Side-chain swaps in an antibody against a HicB antitoxin

The target is a type II toxin-antitoxin system HicB family antitoxin from Bacteroidota, possibly a single domain of it: MAKNTLQKESNSISLNVQVALFQEDGIWVAYCPALEVSSYGDDEHDAKNAFEEAIGIFLSETERKGTLEKYLLKLGWQLQQKPKPMYNQPHRSLQQNRRLLKKSPRIYNERIAIPVA

The starting antibody Fv: VH: EVQLVESGGALVQPGRSLRLSCAASGFTFSKYKMHWVRQAPGKGLEWVSGIKYDGDTIGYADSVKGRFTISRDNAKNSLYLQVNSLRAEDTALYYCVKKSGFGIIALGGSINVFYWGQGTLVTVSS VL: DIVMTQFPLSLPVTPGEPASISCRSSQSLSGSSRFIKVDWYLQKPGQSPQLLIYLVSNRASGVPDRFSGSGSGTDFTLKISRVEAEDVGVYYCMQRYTPRTFGQGTRLEIK

Co-folded model of the target and the binder:
Amino acid sequence: MAKNTLQKESNSISLNVQVALFQEDGIWVAYCPALEVSSYGDDEHDAKNAFEEAIGIFLSETERKGTLEKYLLKLGWQLQQKPKPMYNQPHRSLQQNRRLLKKSPRIYNERIAIPVA
Amino acid sequence: EVQLVESGGALVQPGRSLRLSCAASGFTFSKYKMHWVRQAPGKGLEWVSGIKYDGDTIGYADSVKGRFTISRDNAKNSLYLQVNSLRAEDTALYYCVKKSGFGIIALGGSINVFYWGQGTLVTVSS
Amino acid sequence: DIVMTQFPLSLPVTPGEPASISCRSSQSLSGSSRFIKVDWYLQKPGQSPQLLIYLVSNRASGVPDRFSGSGSGTDFTLKISRVEAEDVGVYYCMQRYTPRTFGQGTRLEIK
């Protein structure tokens, strides 16, 4: 069972989020409720690739600006200290999004890590 | 950084053939669709062909069907366009194009991931 | 193929004035979709094209808010609320249904 988590390591940030993938009006959509990130493509590979690029930019820009944690907290992410510090998002699950589930999405886990200087 | 470097353009007589190449770097080439777009001197843009990640052809413009063949070599990070039976109207700068989708992040803003090379010039003249 | 027809083809503009470029498709592109695959590109002198607007009305990253897009059916419009010198170039609309086609281009120049 995948969880929405973000963990800072010594030299990297690791993110794991659930993503809903569906087609709407001839456009493929990849949507992550935990981060409120959407991406679009003419097919599913385009949408997934755009999502990975969007998340990478989000992480690198918010880390560079020092705003990542503030943003996560604003979206309802919670810091759990044990056994190691880790942010998680318990309230923006795909399973509780009735409007999204009506679109019969395919759900997958997106795992992204970026280096931190 | 994403780099797309085209080569293989030349001055040739009508009816001849060329093979255009595009060397890609700075991204995982095998994950992306690739396209060729051309621009005749002083004219507008014309989409020529596209190819999917696995080598399946997206299609060809009607003006080049049966004469042009798009291909890729994911192991060499390279995109190709075989251009046969060249005509004067094929004279153009040929761009290699990387495209994916569009993204919107909660910070406000959108992300576009379109990259174009500098082009390689094909001139068909008697 | 779906033909995209732009007008005007040449658009001289005084700096600070608005500009409007129209694009008409040979068949309707709107159906029931709120996602219409029409994009706008700018090719500045000596440069490769760059994306301005995607899916009719969405500005690409880094594009100033003086640029806006609208349209449905067969008629699509790009507007610039206040033209600046850096806006000089050729503007293209493009449809991404099958196969992809560009309009002929509109050359925007400062007069």

Numbering runs sequentially along each chain. Antibody residues are marked VH or VL, and unmarked residues belong to the target. The site combines a strand from E36 to G41, an acidic loop at D42 and D43, a helical face including D46, E53 and F58, and a patch around I27. VH CDR3 pairs with the strand, backbone to backbone. All structures here, and all verdicts on binding, are computed rather than measured.

Trial 1 swaps L to G at VH position 107 and G to F at VH position 108. The leucine rests against Y71, while the glycine makes no steady contact. Should we expect binding to stay intact, or change?

Prediction: it changes for the better. VH G107 hydrogen-bonds to Y71 through its backbone, and VH F108 nestles against F58, E61, T62 and Y71. Covering this partly aromatic patch plausibly helps, though the swaps are not tested separately. Both enter the working design.

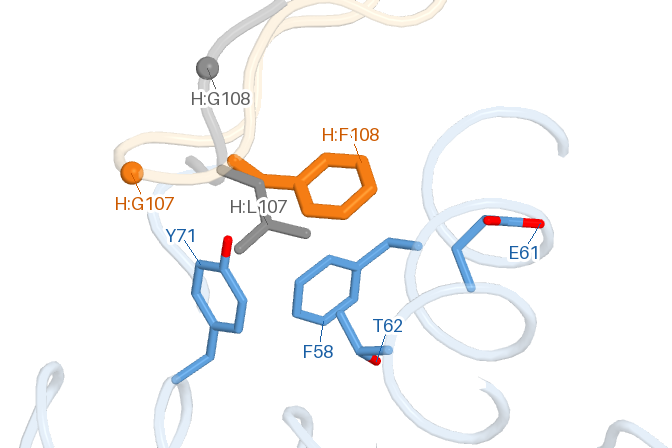
VH L to G at 107 and G to F at 108 beside F58, E61, T62 and Y71, with old side chains gray, new ones orange and target residues blue. Here and below, any dashes link polar atoms that lie close in one sampled model; only those that persist from model to model count as bonds in the text.

Trial 2 swaps Y to M at VH position 32, where the tyrosine lies against N49 and E53 and hydrogen-bonds to E53. How should binding compare with the working design?

Prediction: likely comparable, so the tyrosine stays. Methionine keeps the packing without the hydrogen bond, suggesting that this bond is dispensable.

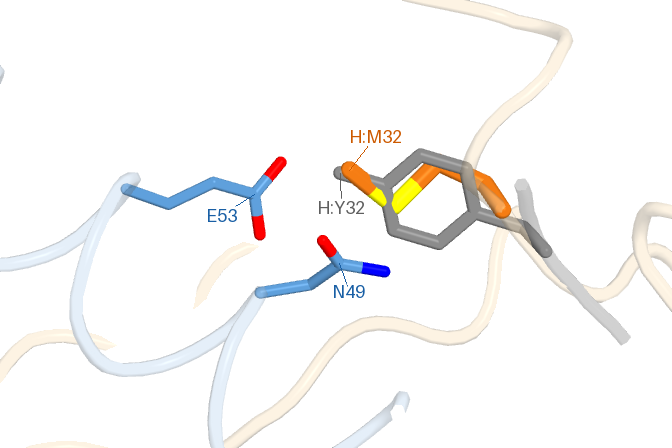
VH Y to M at 32, with N49 and E53.

Trial 3 swaps F to I at VH position 102 and F to N at VH position 108. The first pairs with the backbone of Y40; the second covers the patch around Y71. Which way does affinity move?

Prediction: downward. VH I102 preserves the backbone bond, but VH N108 touches only F58. A small polar amide seems a poor substitute for the ring, although the isoleucine may share the blame.

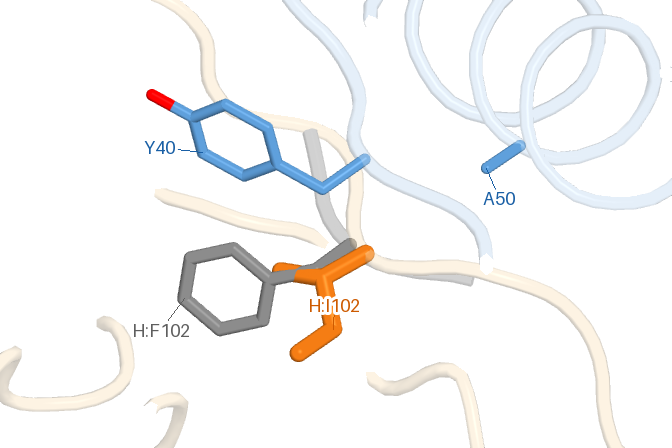
VH F to I at 102, with Y40 and A50.

Trial 4 swaps K to N at VH position 33 and I to N at VH position 104. The lysine forms salt bridges with D43 and D46; the isoleucine pairs with the S38 backbone and leans on Y40. Would you expect the hold to loosen?

Prediction: yes, it loosens. VH N33 hydrogen-bonds to D46, and VH N104 keeps the backbone bond but leaves Y40. Other VH lysines pick up the salt bridges, so the cost may lie in making position 104 polar.

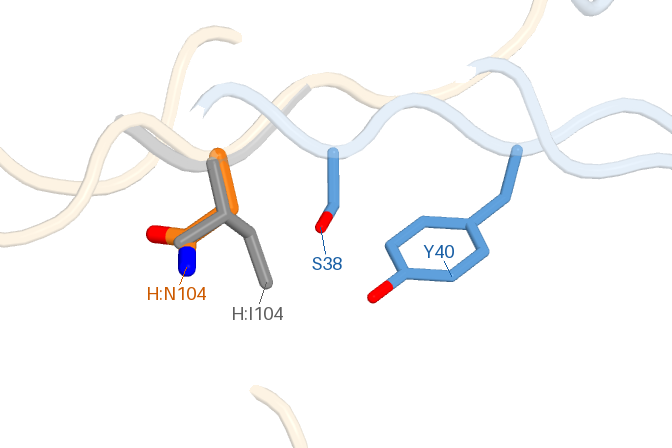
VH I to N at 104, with S38 and Y40.

Trial 5 swaps I to L at VH position 104, the same residue beside S38 and Y40. Would this raise or lower binding?

Prediction: probably neither, and isoleucine is retained. Leucine also keeps the backbone bond and loses the Y40 packing. That packing alone is therefore unlikely to explain the previous trial; hydrophobic character may matter more.

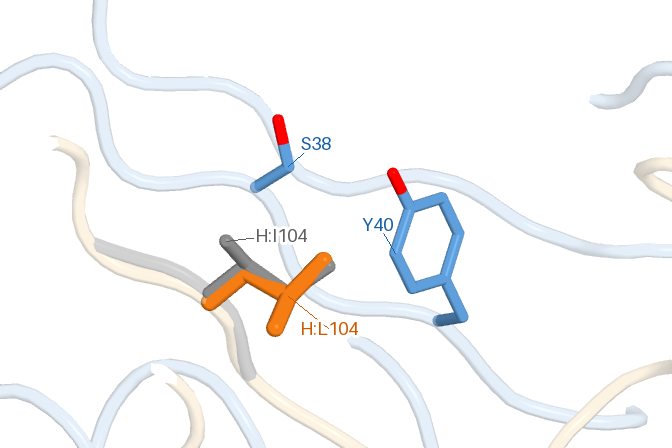
VH I to L at 104, with S38 and Y40.

Trial 6 swaps G to V at VH position 101 and G to M at VH position 107. The first glycine grazes Y40 and A50, and the second bonds to Y71. What does this do to affinity?

Prediction: it lowers it. VH V101 presses on A50 and E53, and VH M107 adds packing on Y71, K74 and L75. Yet VH Y32 loses its packing on E53, and VH S100 its hydrogen bond there. The added bulk may displace useful neighbours.

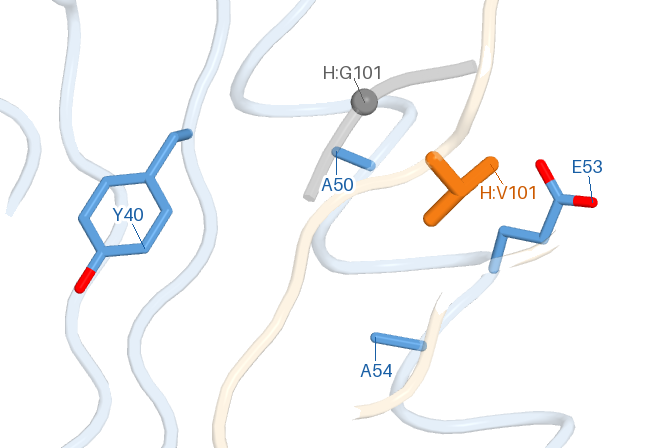
VH G to V at 101, with Y40, A50, E53 and A54.

Trial 7 swaps K to T at VH position 31. This lysine bonds through its backbone to H45 and N49, touches N49 and forms a salt bridge with E52. Should binding hold or shift?

Prediction: it holds, and the working design is unchanged. Threonine keeps just the backbone bonds, so the salt bridge apparently adds little.

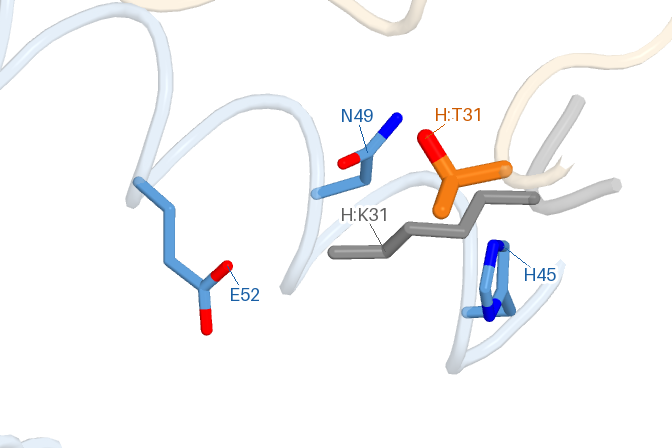
VH K to T at 31, with H45, N49 and E52.

Trial 8 swaps G to A at VH position 101, close to Y40 and A50, and R to K at VL position 34, where arginine hydrogen-bonds to Y40. What outcome do we expect against the working design?

Prediction: binding is likely impaired. Alanine gains no real contact, VL K34 has no steady partner, and VH Y32 loses its bond to E53. Both variants with a side chain at VH 101 disturb contacts with E53, hinting that glycine fits best, though each carries another swap.

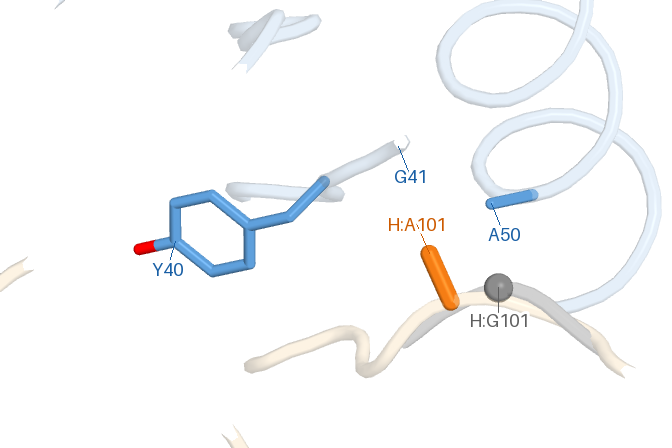
VH G to A at 101, with Y40, G41 and A50.

Trial 9 swaps R to S at VL position 96, whose arginine forms a salt bridge with D42. In which direction does affinity go?

Prediction: down. Short, neutral serine makes no steady contact. VL K37 takes up a bridge to D42, but this apparently cannot replace the arginine's pairing with the carboxylate.

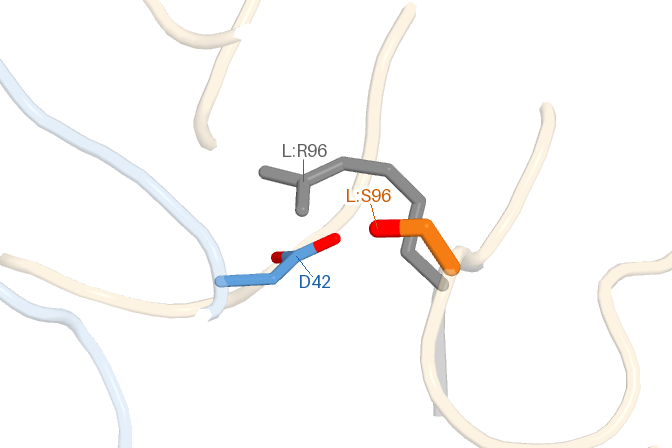
VL R to S at 96, with D42.

Trial 10 swaps Y to H at VH position 53 and F to L at VL position 35. The tyrosine sits against H45, and the phenylalanine against E24, I27, V29 and Y40. Does the grip slacken?

Prediction: yes, it slackens. Histidine still meets H45, while leucine touches E24, D25 and I27 but lets go of V29 and Y40. Losing the ring's reach into those hydrophobic residues is the likelier cause.

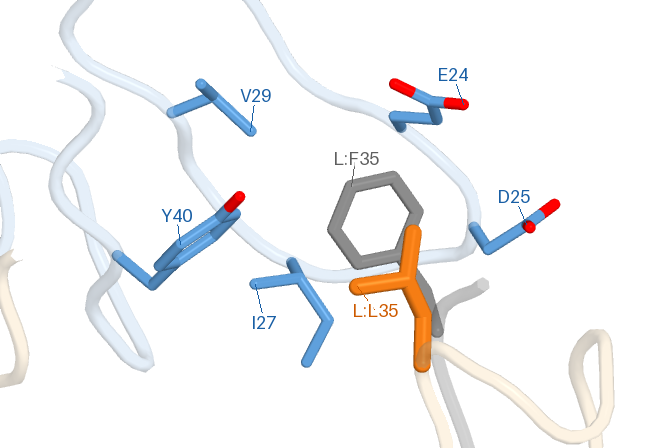
VL F to L at 35, with E24, D25, I27, V29 and Y40.

Trial 11 swaps S to Y at VH position 100, which hydrogen-bonds to E53, and F to S at VL position 35, the ring spanning E24, I27, V29 and Y40. Should binding rise or fall?

Prediction: it most likely falls, and by a wide margin. The tyrosine finds no steady contact, and VL S35 touches only I27. Losing a polar bond and a hydrophobic anchor together could explain the size of the drop.

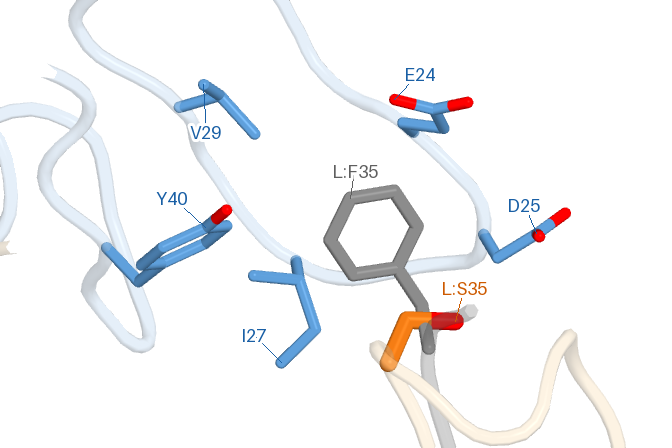
VL F to S at 35, with E24, D25, I27, V29 and Y40.

Trial 12 swaps A to N at VH position 106 and K to T at VL position 37. The alanine touches E36 and pairs with its backbone; the lysine lies against I27 and D42. What happens to affinity?

Prediction: it drops. Asparagine adds a hydrogen bond to E36, but threonine retains only I27, and VL L55 slips off that residue. Removing a positive charge near D42 may outweigh the new bond.

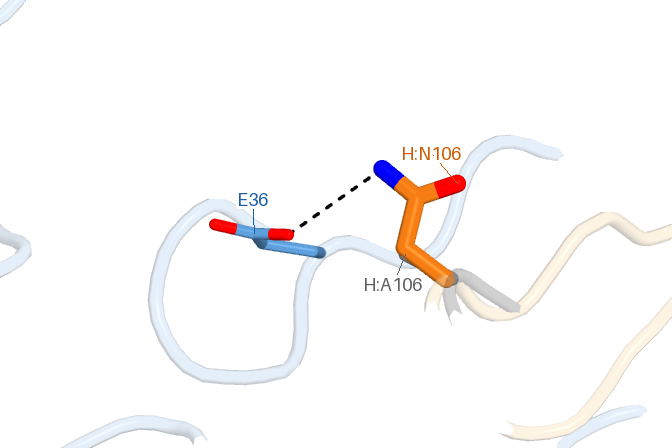
VH A to N at 106, with E36.

Trial 13 swaps Y to H at VH position 53, against H45, and V to T at VH position 113, which only brushes E53 and I57. Do we expect binding to be preserved or altered?

Prediction: altered, for the better, and both swaps join the working design. Histidine keeps the H45 contact, while threonine packs against E53 and hydrogen-bonds to it. A hydroxyl on a valine-sized side chain suits a neighbouring carboxylate and plausibly supplies the gain, though it is not tested alone. The result also points toward VL L35 as the problem in trial 10.

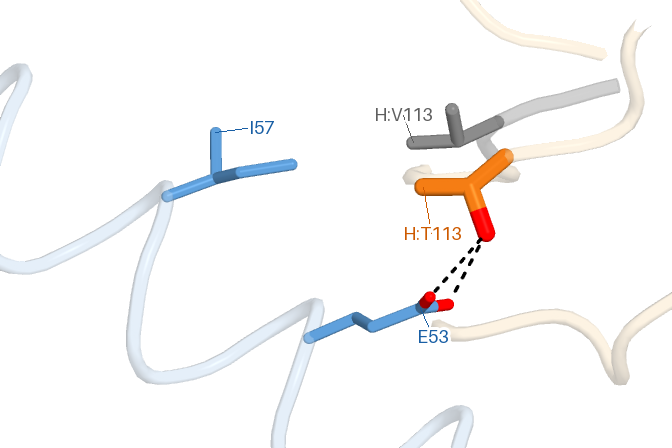
VH V to T at 113, with E53 and I57.

Trial 14 swaps S to N at VH position 100, a hydrogen-bond partner of E53. Where should binding stand against the updated working design?

Prediction: about level, so serine remains. Asparagine also bonds to E53, which the tyrosine tried here did not. A compact donor seems sufficient.

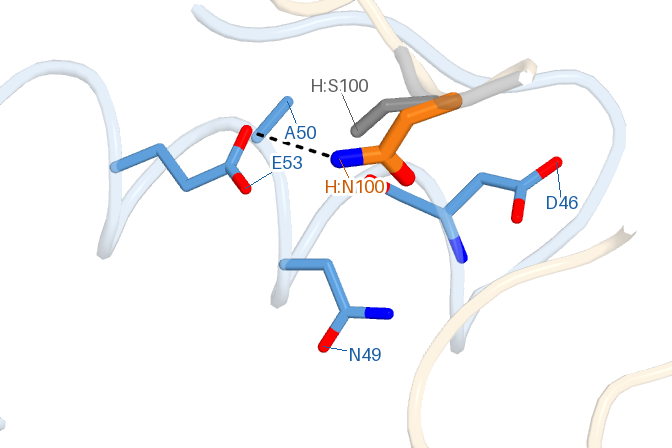
VH S to N at 100, with D46, N49, A50 and E53.

Trial 15 swaps K to N at VH position 33 on its own, where lysine bridges to D43 and D46. Which way does affinity shift?

Prediction: nowhere, and the lysine is kept. Asparagine hydrogen-bonds to both aspartates, and VH K99 gains a salt bridge to D42. Neutral donors apparently suffice, which casts further suspicion on VH N104 in trial 4.

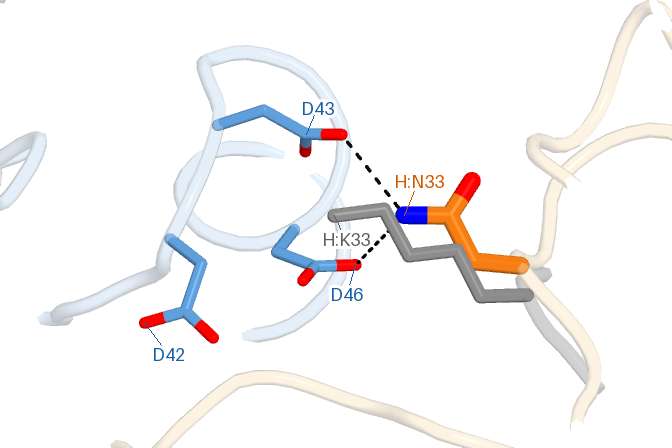
VH K to N at 33, with D42, D43 and D46.

Trial 16 swaps G to K at VL position 31 and S to W at VL position 32. The glycine skims D25, and the serine hydrogen-bonds to it. Would the hold weaken?

Prediction: no, it is about the same, and neither swap is adopted. Neither new residue engages the target steadily, but VL S33 and VL R34 pick up contacts with D25. This loop seems able to rearrange and compensate.

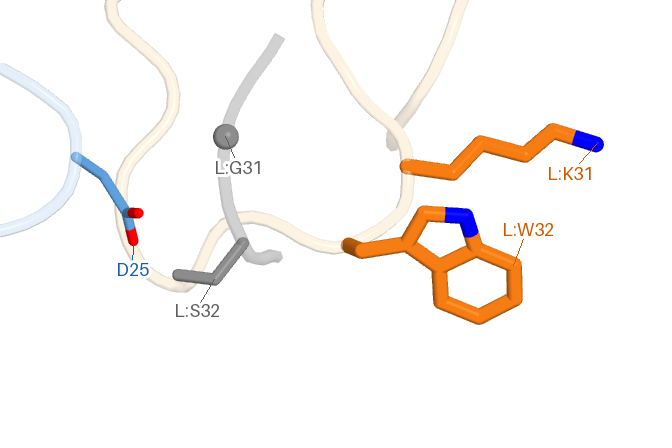
VL G to K at 31 and S to W at 32, with D25.

Trial 17 swaps G to S at VH position 103, which makes only glancing contact with S38, S39 and A54. Would binding go up or down?

Prediction: up, most likely, and the swap is kept. Serine fits against S39 and hydrogen-bonds to it and to the backbone of A50. Its small hydroxyl appears to fill a polar gap between strand and helix.

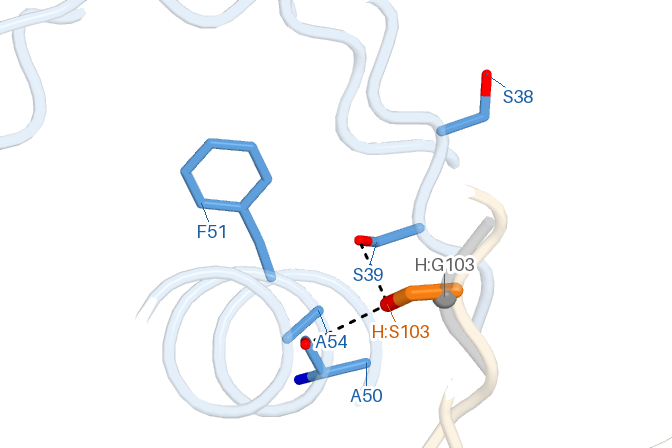
VH G to S at 103, with S38, S39, A50, F51 and A54.

The best design overall carries VH H53, S103, G107, F108 and T113, with VL unchanged. It is predicted to bind far better than the start, through a confidently modelled interface: VH: EVQLVESGGALVQPGRSLRLSCAASGFTFSKYKMHWVRQAPGKGLEWVSGIKHDGDTIGYADSVKGRFTISRDNAKNSLYLQVNSLRAEDTALYYCVKKSGFSIIAGFGSINTFYWGQGTLVTVSS VL: DIVMTQFPLSLPVTPGEPASISCRSSQSLSGSSRFIKVDWYLQKPGQSPQLLIYLVSNRASGVPDRFSGSGSGTDFTLKISRVEAEDVGVYYCMQRYTPRTFGQGTRLEIK

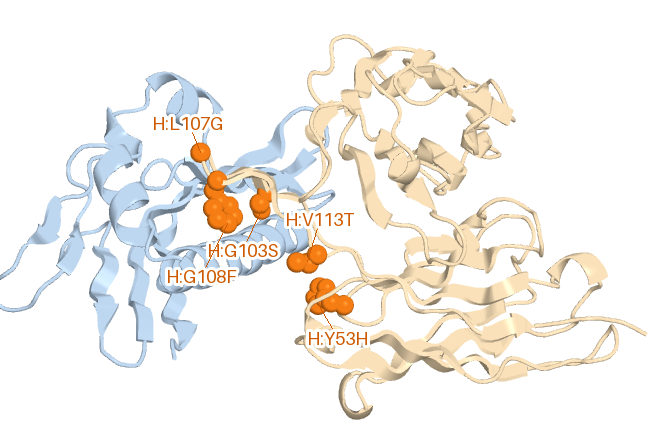
The final complex, with the target pale blue, the antibody pale orange and side chains that differ from the start as orange spheres.

What does this target want? The predictions favor a VH CDR3 that pairs with the strand through positions 102, 104 and 106, with a hydrophobic residue at 104 and serine at 103. They favor aromatic rings at VH 108, beside glycine at 107 and against F58 and Y71, and at VL 35, against I27, V29 and Y40. E53 suits compact hydrogen-bond donors at VH 100 and 113, while D42 suits arginine at VL 96 and perhaps lysine at VL 37. VH 31, 32 and 33 and VL 31 and 32 tolerate the swaps tried.

The predictions argue against removing VL R96 and, less firmly because those swaps come in pairs, against shrinking either ring, making VH 104 polar, or adding bulk at VH 100 or 101.